Designing a nanobody against ComK

The target is the competence protein ComK from Bacillaceae: MLLKNYFINENTILLTGIHGHHGQLQTLVIETGKTFRVNNTAEQILNNSLKKMGTTLRGALDHAKANLGNMNMCPIKMNSQVGLYLFPSKSPKRPDCVWFSLIHVKGAKGLGKNKTKVLLSHGHSIIVDCTIASFKTKLHRAFKLRKMIAENEHCPITFYLEPKSDKIIRESEQKDLNMLNDDQKDISSGQNEN

The starting nanobody, numbered sequentially along the chain: QVQLVESGGGSVQAGGSLRLSCAASGSTSSVFSYGWFRQAPGKEREGVAALSPEVDLTYYADSVKGRFTVSLDNAKNTVYLQMNSLKPEDTALYYCAAVDAVPTHPLRPDYYAYWGQGTQVTVSA

Predicted starting complex, target first:
Amino acid sequence: MLLKNYFINENTILLTGIHGHHGQLQTLVIETGKTFRVNNTAEQILNNSLKKMGTTLRGALDHAKANLGNMNMCPIKMNSQVGLYLFPSKSPKRPDCVWFSLIHVKGAKGLGKNKTKVLLSHGHSIIVDCTIASFKTKLHRAFKLRKMIAENEHCPITFYLEPKSDKIIRESEQKDLNMLNDDQKDISSGQNEN
Amino acid sequence: QVQLVESGGGSVQAGGSLRLSCAASGSTSSVFSYGWFRQAPGKEREGVAALSPEVDLTYYADSVKGRFTVSLDNAKNTVYLQMNSLKPEDTALYYCAAVDAVPTHPLRPDYYAYWGQGTQVTVSA
């Protein structure tokens, strides 16, 4: 049904704006096994989720810019312990902006013009108004943020202590970037990355 | 390849009802979303209703909300458009469309890859 509150978690695949029955702006949330409609904007959901992690959306954006440099449409860290990073398909001010969870992006294929088909966990797909080149840039930024934060947080031993969930994306970073080059090729995924 | 065949069009008086059907065949296991579109003479094709059943997404144009209902019979691979309280301005050629992903703009025709040939609906005053 319609949720009043939603908190982003490791099962969250994406968030995107939709309009409700009375024209109100809501958010469609796709999880690995469920779909929700939430009576908050995507920005409100992001901010509320980040508040539970001790920061705000503004704080997460400032943190991303400190690592990546000044830019628009930055990716954000939600929870590095479970590999939870999100990035936008376009300006977050647009209601059709899709926020993707990095761990759940499995591939992308350009459809010509300004459209990209994004392949997601559990067989989900979404088409966004974004060129494949622009999508690859945003995906690369998210991978780079994850890599830099992992190095900065000094968690190099976690895979020695246990083969834990942060290893669920343990694929070559270089191959992730290369797999976004062709319209004909799907991105093999599951990537931890660099 | 997906083929779409519409049926159920016809003539009806204002206030009446019609149910359109769209039978999907071919590689239908790859279809994620269906849309109903319409085009009146001299006008551009416009979205009427859309359905992405596996992610529980339905959408309606403002002009048809509360009057039209889109549904899918998975067993028959058939999409329906139930049209109630029909008005003369609903007169148009109605098209079924499909695509293998969730469209971020479900009522825009340029998101859809497969199209039927259309079925005529005429509503007399």

All structures here are modeled, and every effect on binding is a prediction drawn from them, not a measurement.

1. Phe32Trp/Val55Glu/Arg108Pro/Asp110Ser. In the starting nanobody, our first parent, Phe32 has no steady contact, Val55 rests on ComK's Ile30 and Thr35, and Arg108 and Asp110 form salt bridges with ComK's Asp129 and Lys115. With these replacements, we see looser predicted binding. No reliable pose emerges, but removing charge pairs and putting a carboxylate beside an isoleucine are both plausible costs.

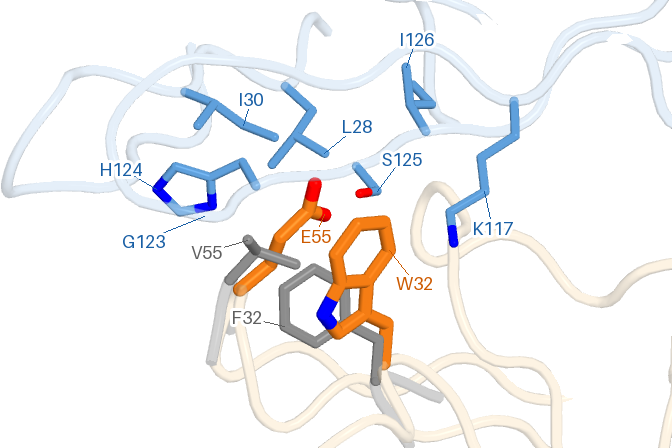
Val55Glu and Phe32Trp overlaid on the parent's pose near ComK's Leu28, Ile30 and Ile126, with old side chains gray, new ones orange and target residues blue. In every panel, a dashed line is a polar contact in that particular model; the description keeps to bonds found in a majority of the models.

2. Phe32His/Val55Phe/Ala101Leu/Asp110Tyr. Positions 32, 55 and 110 change again, along with Ala101 in CDR3, which sits against ComK's Ser125, Ile126 and Ile127. With these in place, the binder is predicted to underperform the parent. Its placement is uncertain, though leucine may be too large for the alanine's spot.

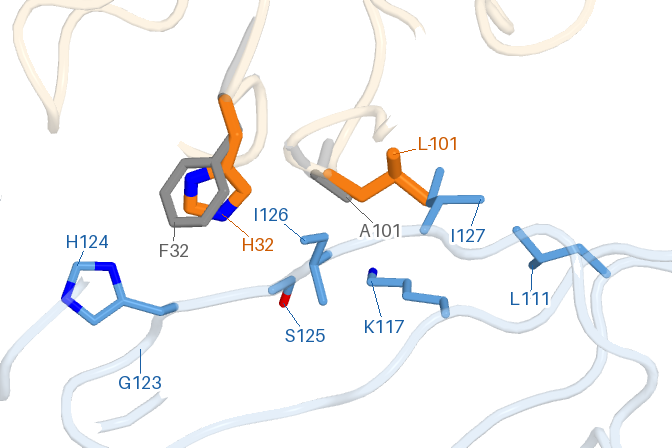
Ala101Leu and Phe32His overlaid on the parent's pose near ComK's Ser125, Ile126 and Ile127.

3. Val99Leu/Thr104Gln/Arg108Lys/Tyr111Val. Val99 grazes ComK's Ile127, while Thr104 hydrogen-bonds to that residue's backbone and touches its neighbors. Arg108 pairs with ComK's Asp129, and Tyr111 covers its Lys115 and Ile127. According to the prediction, this set makes the binder worse at holding the target. There is no dependable pose, but valine would likely cover less than the tyrosine ring.

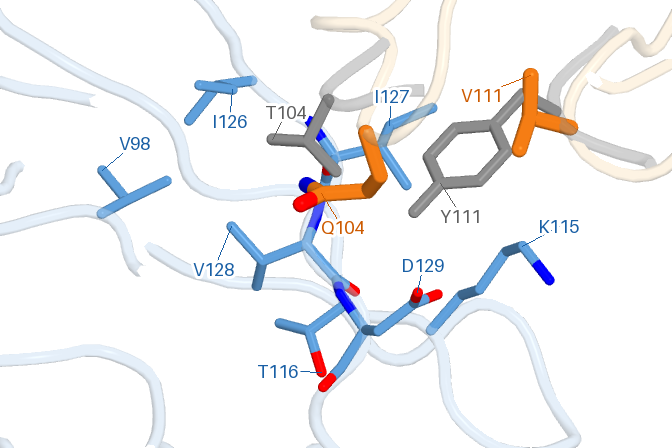
Thr104Gln and Tyr111Val overlaid on the parent's pose near ComK's Lys115, Ile127 and Val128.

4. Val99Ile/Pro103Glu. Both original residues only brush ComK's Ile127. Predicted binding for this variant is weaker than the parent's, with no settled pose. Such light contacts don't explain the loss, which may involve the shape of CDR3.

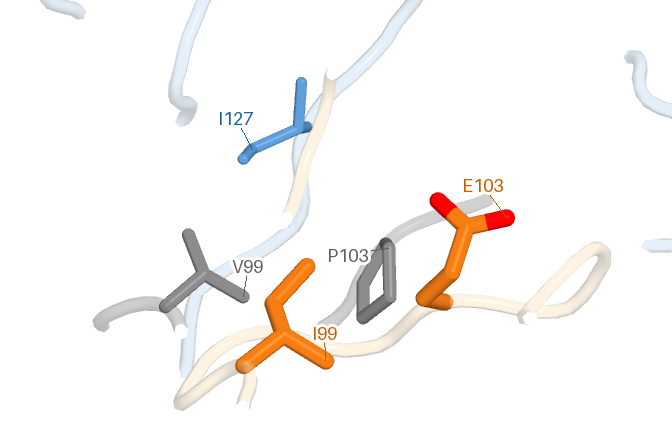
Val99Ile and Pro103Glu with ComK's Ile127.

5. Phe32Glu/Val55Thr/Asp100Asn/Arg108Lys. Alongside the now familiar positions 32, 55 and 108, this changes Asp100, the salt-bridge partner of ComK's Lys117. The result is a loss of predicted affinity, without a credible pose. Threonine keeps valine's shape but adds polarity, which may suit the spot beside ComK's Ile30 poorly.

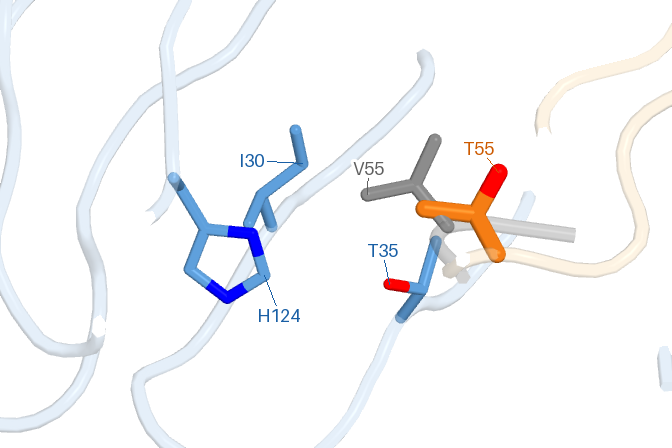
Val55Thr overlaid on the parent's pose near ComK's Ile30 and Thr35.

6. Phe32Arg/Val102Asn/His105Arg/Tyr111Asn. Val102 pairs its backbone with ComK's Ser125 and Ile127, as in a β-sheet, and leans on its Ile126. His105 hydrogen-bonds to ComK's Asp96, Tyr111 covers its Lys115 and Ile127, and Phe32 has no regular partner. As long as this set is included, the binder is expected to trail the parent. The pose is unresolved, but the asparagines plausibly give up useful hydrophobic packing.

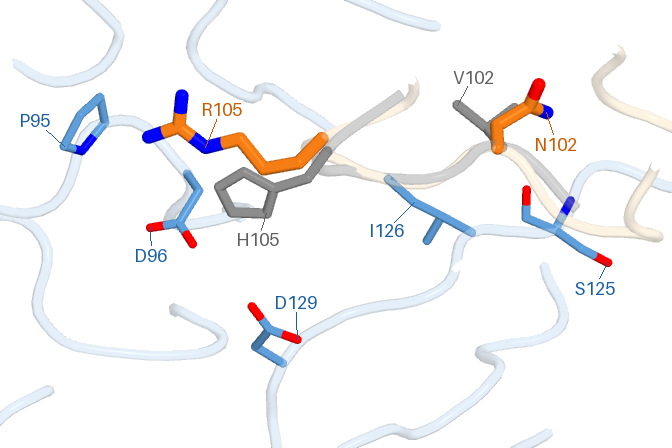
Val102Asn and His105Arg overlaid on the parent's pose near ComK's Asp96, Ile126 and Asp129.

7. Tyr59Arg/Asp100Glu/Pro103Ser/Thr104Ser. Tyr59 and Pro103 lightly touch ComK's His19 and Ile127, respectively, while Asp100 pairs with its Lys117 and Thr104 grips its Ile126–Val128 strand. If we introduce these, predicted binding holds about steady, and we keep the parent.

The pose shifts, and positions 100 and 104 lose those contacts. In CDR2, Arg59, Val55 and Asp56 gain hydrogen bonds to ComK's His19, Arg37 and His21, respectively, and Leu57 settles on its Ile18. These gains may offset the CDR3 losses.

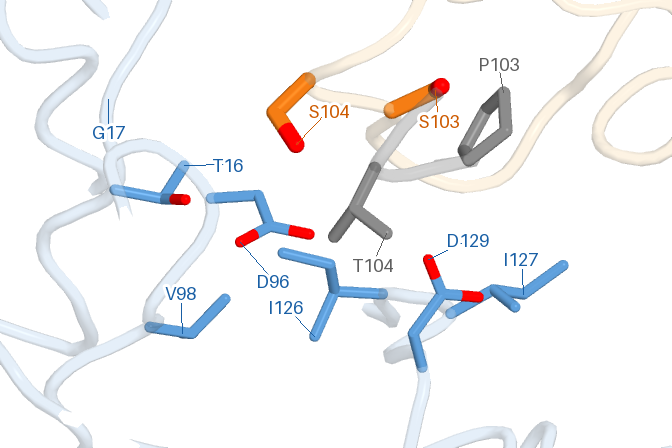
Thr104Ser and Pro103Ser near ComK's Thr16, Asp96 and Ile127.

8. Ser52Trp/Asp100Gly/Thr104Val/Tyr111Phe. Ser52 in CDR2 has no steady contact, Asp100 pairs with ComK's Lys117, and Thr104 and Tyr111 both engage its Ile127. With these in place, the binder is predicted to outperform the parent by a wide margin, and it becomes the new parent.

Trp52 reaches ComK's Ile18 and Leu28, and Val55 moves from the target's Ile30 to Leu28. Val104 lies along ComK's Ile126–Val128 and keeps the backbone pairing, while Phe111 retains the tyrosine's contacts. Better hydrophobic coverage probably outweighs the salt bridge lost at position 100, though no single replacement can be credited.

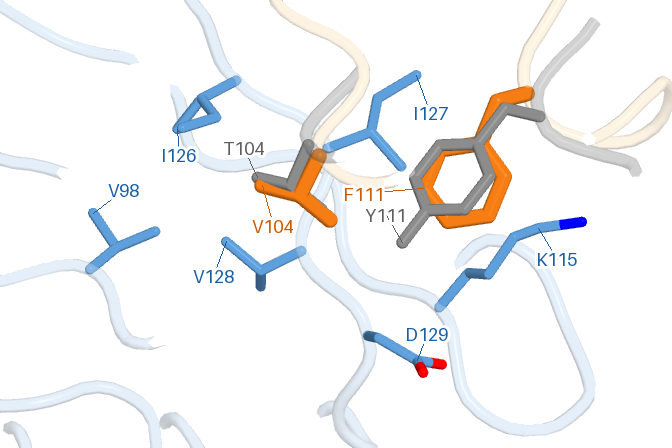
Thr104Val and Tyr111Phe beside ComK's Lys115, Ile127 and Val128.

9. Asp56Leu/Leu57Asn/Gly100Glu/Val104Leu. Asp56 skims ComK's His21 and Arg37, Leu57 rests on its Ile18, Gly100 grazes its Ser125, and Val104 lines its Ile126–Val128 strand. The prediction has this variant holding the target far worse.

Asn57 gains hydrogen bonds to ComK's His19 backbone and Arg37. However, Leu104 trades packing on the target's Ile126 and Ile127 for Asp96 and Val98, and the binder's His105 loses its hold on Asp96. The longer leucine may disturb this end of CDR3.

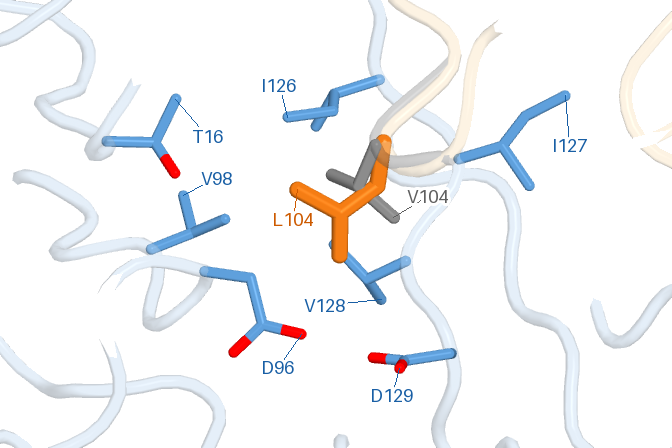
Val104Leu among ComK's Asp96, Val98 and Val128.

10. Asp56Ser/His105Arg. Asp56 is barely in contact with ComK's His21 and Arg37, and in this parent His105 hydrogen-bonds to its Asp96 and Asp129. Here the computed binding is stronger than the parent's, so both replacements carry forward.

Ser56 stays peripheral, while Arg105 forms salt bridges with both aspartates, apparently outweighing repulsion from ComK's nearby Lys90 and Arg94. The same arginine appears in variant 6, so any benefit seems to depend on the rest of the design.

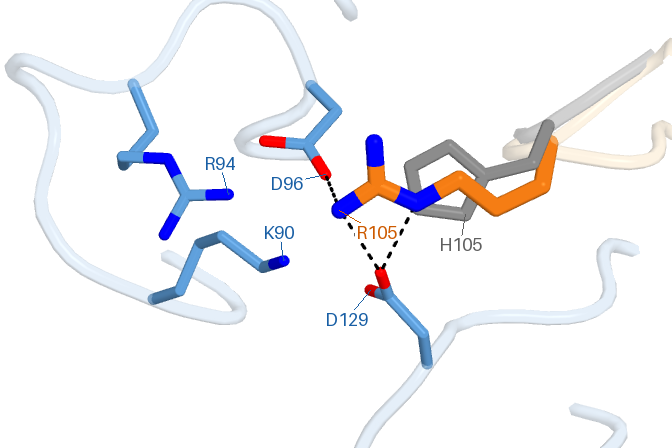
His105Arg with ComK's Asp96, Asp129, Lys90 and Arg94.

11. Phe32Ile/Ser56Arg/Thr58Asn/Asp110Gly. Phe32 now brushes ComK's Leu28 and Thr35, and Ser56 and Thr58 skim its His21. Asp110 holds ComK's Lys115 through a salt bridge and a backbone hydrogen bond. This variant shows a large drop in predicted affinity.

Gly110 scarcely reaches the lysine, and the binder's Trp52 and Val55 come off ComK's Ile18 and Leu28, respectively. Weakening both CDR2 and CDR3 contacts probably accounts for the loss.

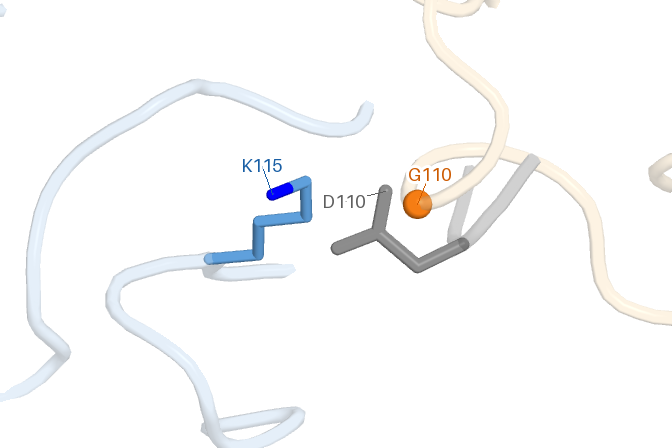
Asp110Gly beside ComK's Lys115.

12. Trp52Lys/Pro103Ile. Trp52 covers ComK's Ile18 and Leu28, and Pro103 just touches its Ile127. With this pair included, the binder is expected to fall far behind the parent. No trustworthy pose results, but a charged, flexible lysine is probably a poor substitute for a broad ring on that hydrophobic patch.

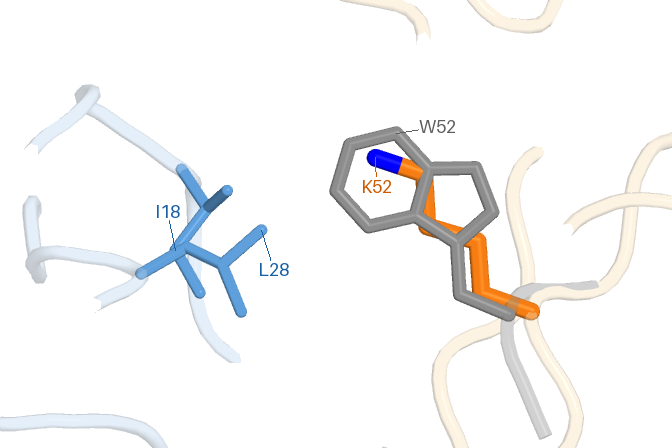
Trp52Lys beside ComK's Ile18 and Leu28.

13. Glu54Ala/Leu57Asn/Tyr59Phe/Ala113Glu. Glu54 rests on ComK's Thr35, Leu57 sits on its Ile18, Tyr59 grazes that same isoleucine, and Ala113 has no steady contact. Introducing these gives tighter predicted binding, and the variant becomes the parent.

Asn57 hydrogen-bonds to ComK's His19 backbone and Arg37, and Phe32 now packs against its Leu28. The other new residues make little or no contact. The amide's ability to both donate and accept hydrogen bonds may help, although it makes the same bonds in variant 9 without rescuing that combination.

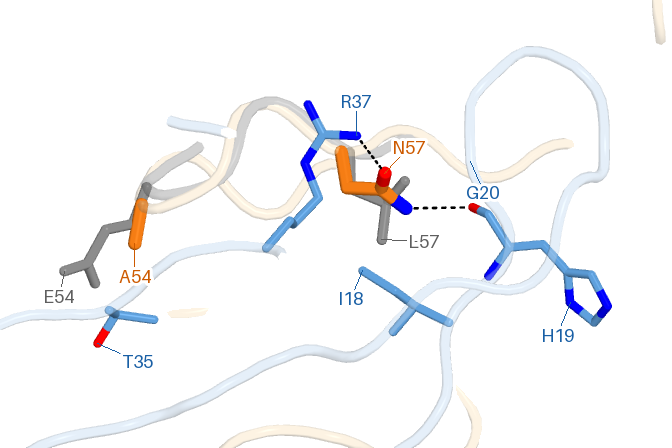
Leu57Asn and Glu54Ala near ComK's His19, Thr35 and Arg37.

14. Ala101Val/Val102Ile/Arg105Pro/Asp110Phe. Ala101 and Val102 lie along ComK's Ser125–Ile127, Arg105 bridges its Asp96 and Asp129, and Asp110 pairs with its Lys115. With these in place, the binder falls well short of the parent in the prediction. The pose is indeterminate, but the replacements remove salt-bridging side chains and may crowd the paired strands.

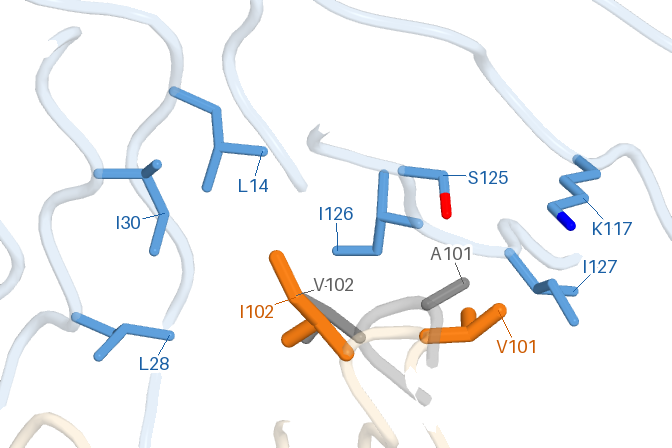
Val102Ile and Ala101Val near ComK's Ser125, Ile126 and Ile127.

15. Val55Met/Gly100Ser. Val55 now nestles against ComK's Leu28, Thr35, Phe36 and Arg37, with a backbone hydrogen bond to the arginine, while Gly100 grazes its Ser125. According to the prediction, this pair makes the binder much worse at holding the target.

Met55 keeps only ComK's Leu28 and Thr35, Ser100 adds little, and the binder's Phe32 packing and Asp110 backbone bond are lost. Methionine may be too long to let CDR2 sit close, though the serine could also contribute.

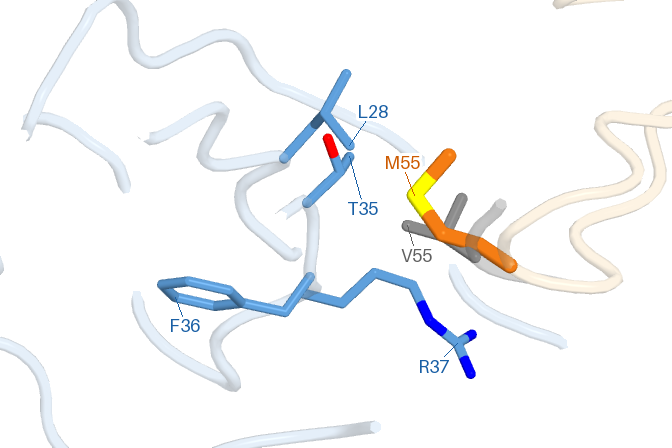
Val55Met against ComK's Leu28, Thr35, Phe36 and Arg37.

16. Val55Pro/Ser56Gly/Gly100Arg/Ala101Val. Val55 and Ala101 fit closely at ComK's Thr35–Arg37 and Ser125–Ile127, respectively, whereas Ser56 and Gly100 make only glancing contacts. This variant's modeled binding is far weaker than the parent's, with no convincing pose. Proline may distort CDR2, and arginine at 100 could be repelled by ComK's Lys117.

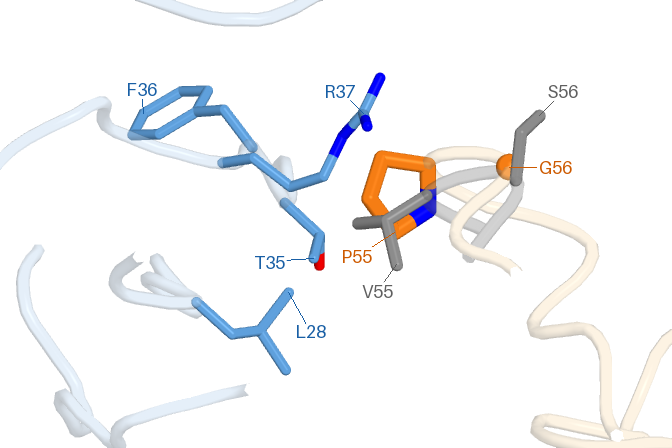
Val55Pro and Ser56Gly near ComK's Leu28, Thr35 and Arg37.

17. Thr28Val/Gly100Asp/Val102Pro/Glu113Ala. The binder's Thr28 and Glu113 have no steady contacts, Gly100 grazes ComK's Ser125, and Val102 pairs backbones with its Ser125 and Ile127. The outcome is a large loss of predicted affinity.

Pro102 still touches ComK's Ile126, but its backbone bonds vanish, as does Val104's. Proline has no backbone NH to donate, which likely breaks the strand pairing. Asp100 does not recover its original salt bridge, and a regained one from Arg108 to ComK's Asp129 is not enough to compensate.

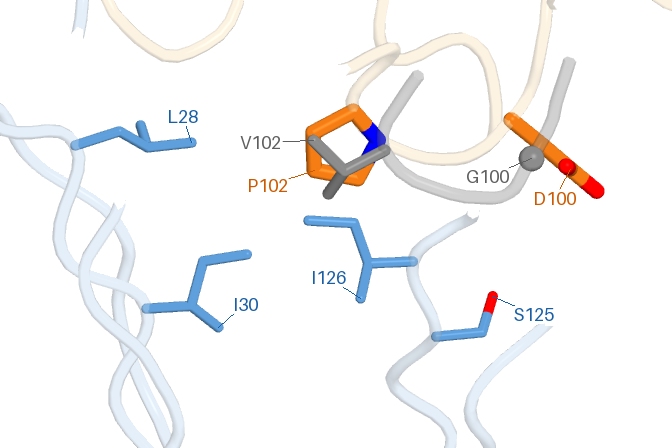
Val102Pro and Gly100Asp near ComK's Leu28, Ser125 and Ile126.

The best design overall is variant 13, which includes the replacements from variants 8 and 10. It has a confidently modeled interface and is predicted to bind far better than the start: QVQLVESGGGSVQAGGSLRLSCAASGSTSSVFSYGWFRQAPGKEREGVAALWPAVSNTFYADSVKGRFTVSLDNAKNTVYLQMNSLKPEDTALYYCAAVGAVPVRPLRPDFYEYWGQGTQVTVSA

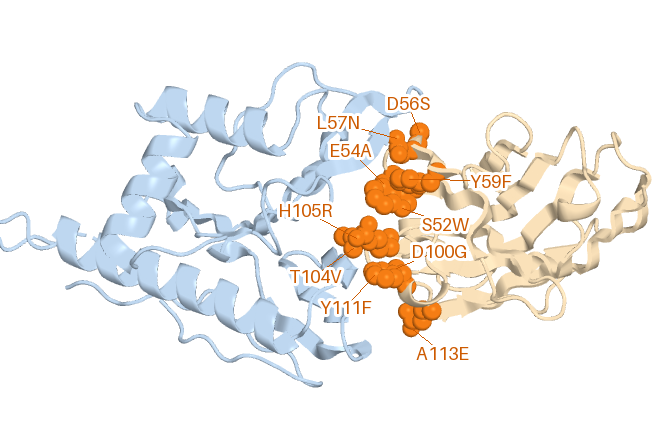
The final complex, with ComK pale blue, the nanobody pale orange and side chains that differ from the start as orange spheres.

So what does ComK want? The predictions favor a CDR3 that pairs backbones with the target's Ser125–Val128 strand, using small alanine at 101 and β-branched valine at 102 and 104. Around that, they favor arginine at 105 for ComK's Asp96 and Asp129, aspartate at 110 for its Lys115, and an aromatic ring at 111 over its Ile127.

On the neighboring surface, they favor tryptophan at 52 and phenylalanine at 32 for ComK's Ile18/Leu28 patch, compact valine at 55, and asparagine at 57 for its His19 backbone and Arg37.

They argue against proline at 102, larger side chains at 101 or 104, lysine at 52, replacing Val55 or Asp110, and restoring a side chain at 100 once glycine is there. Since every variant combines replacements, each of these preferences remains an inference.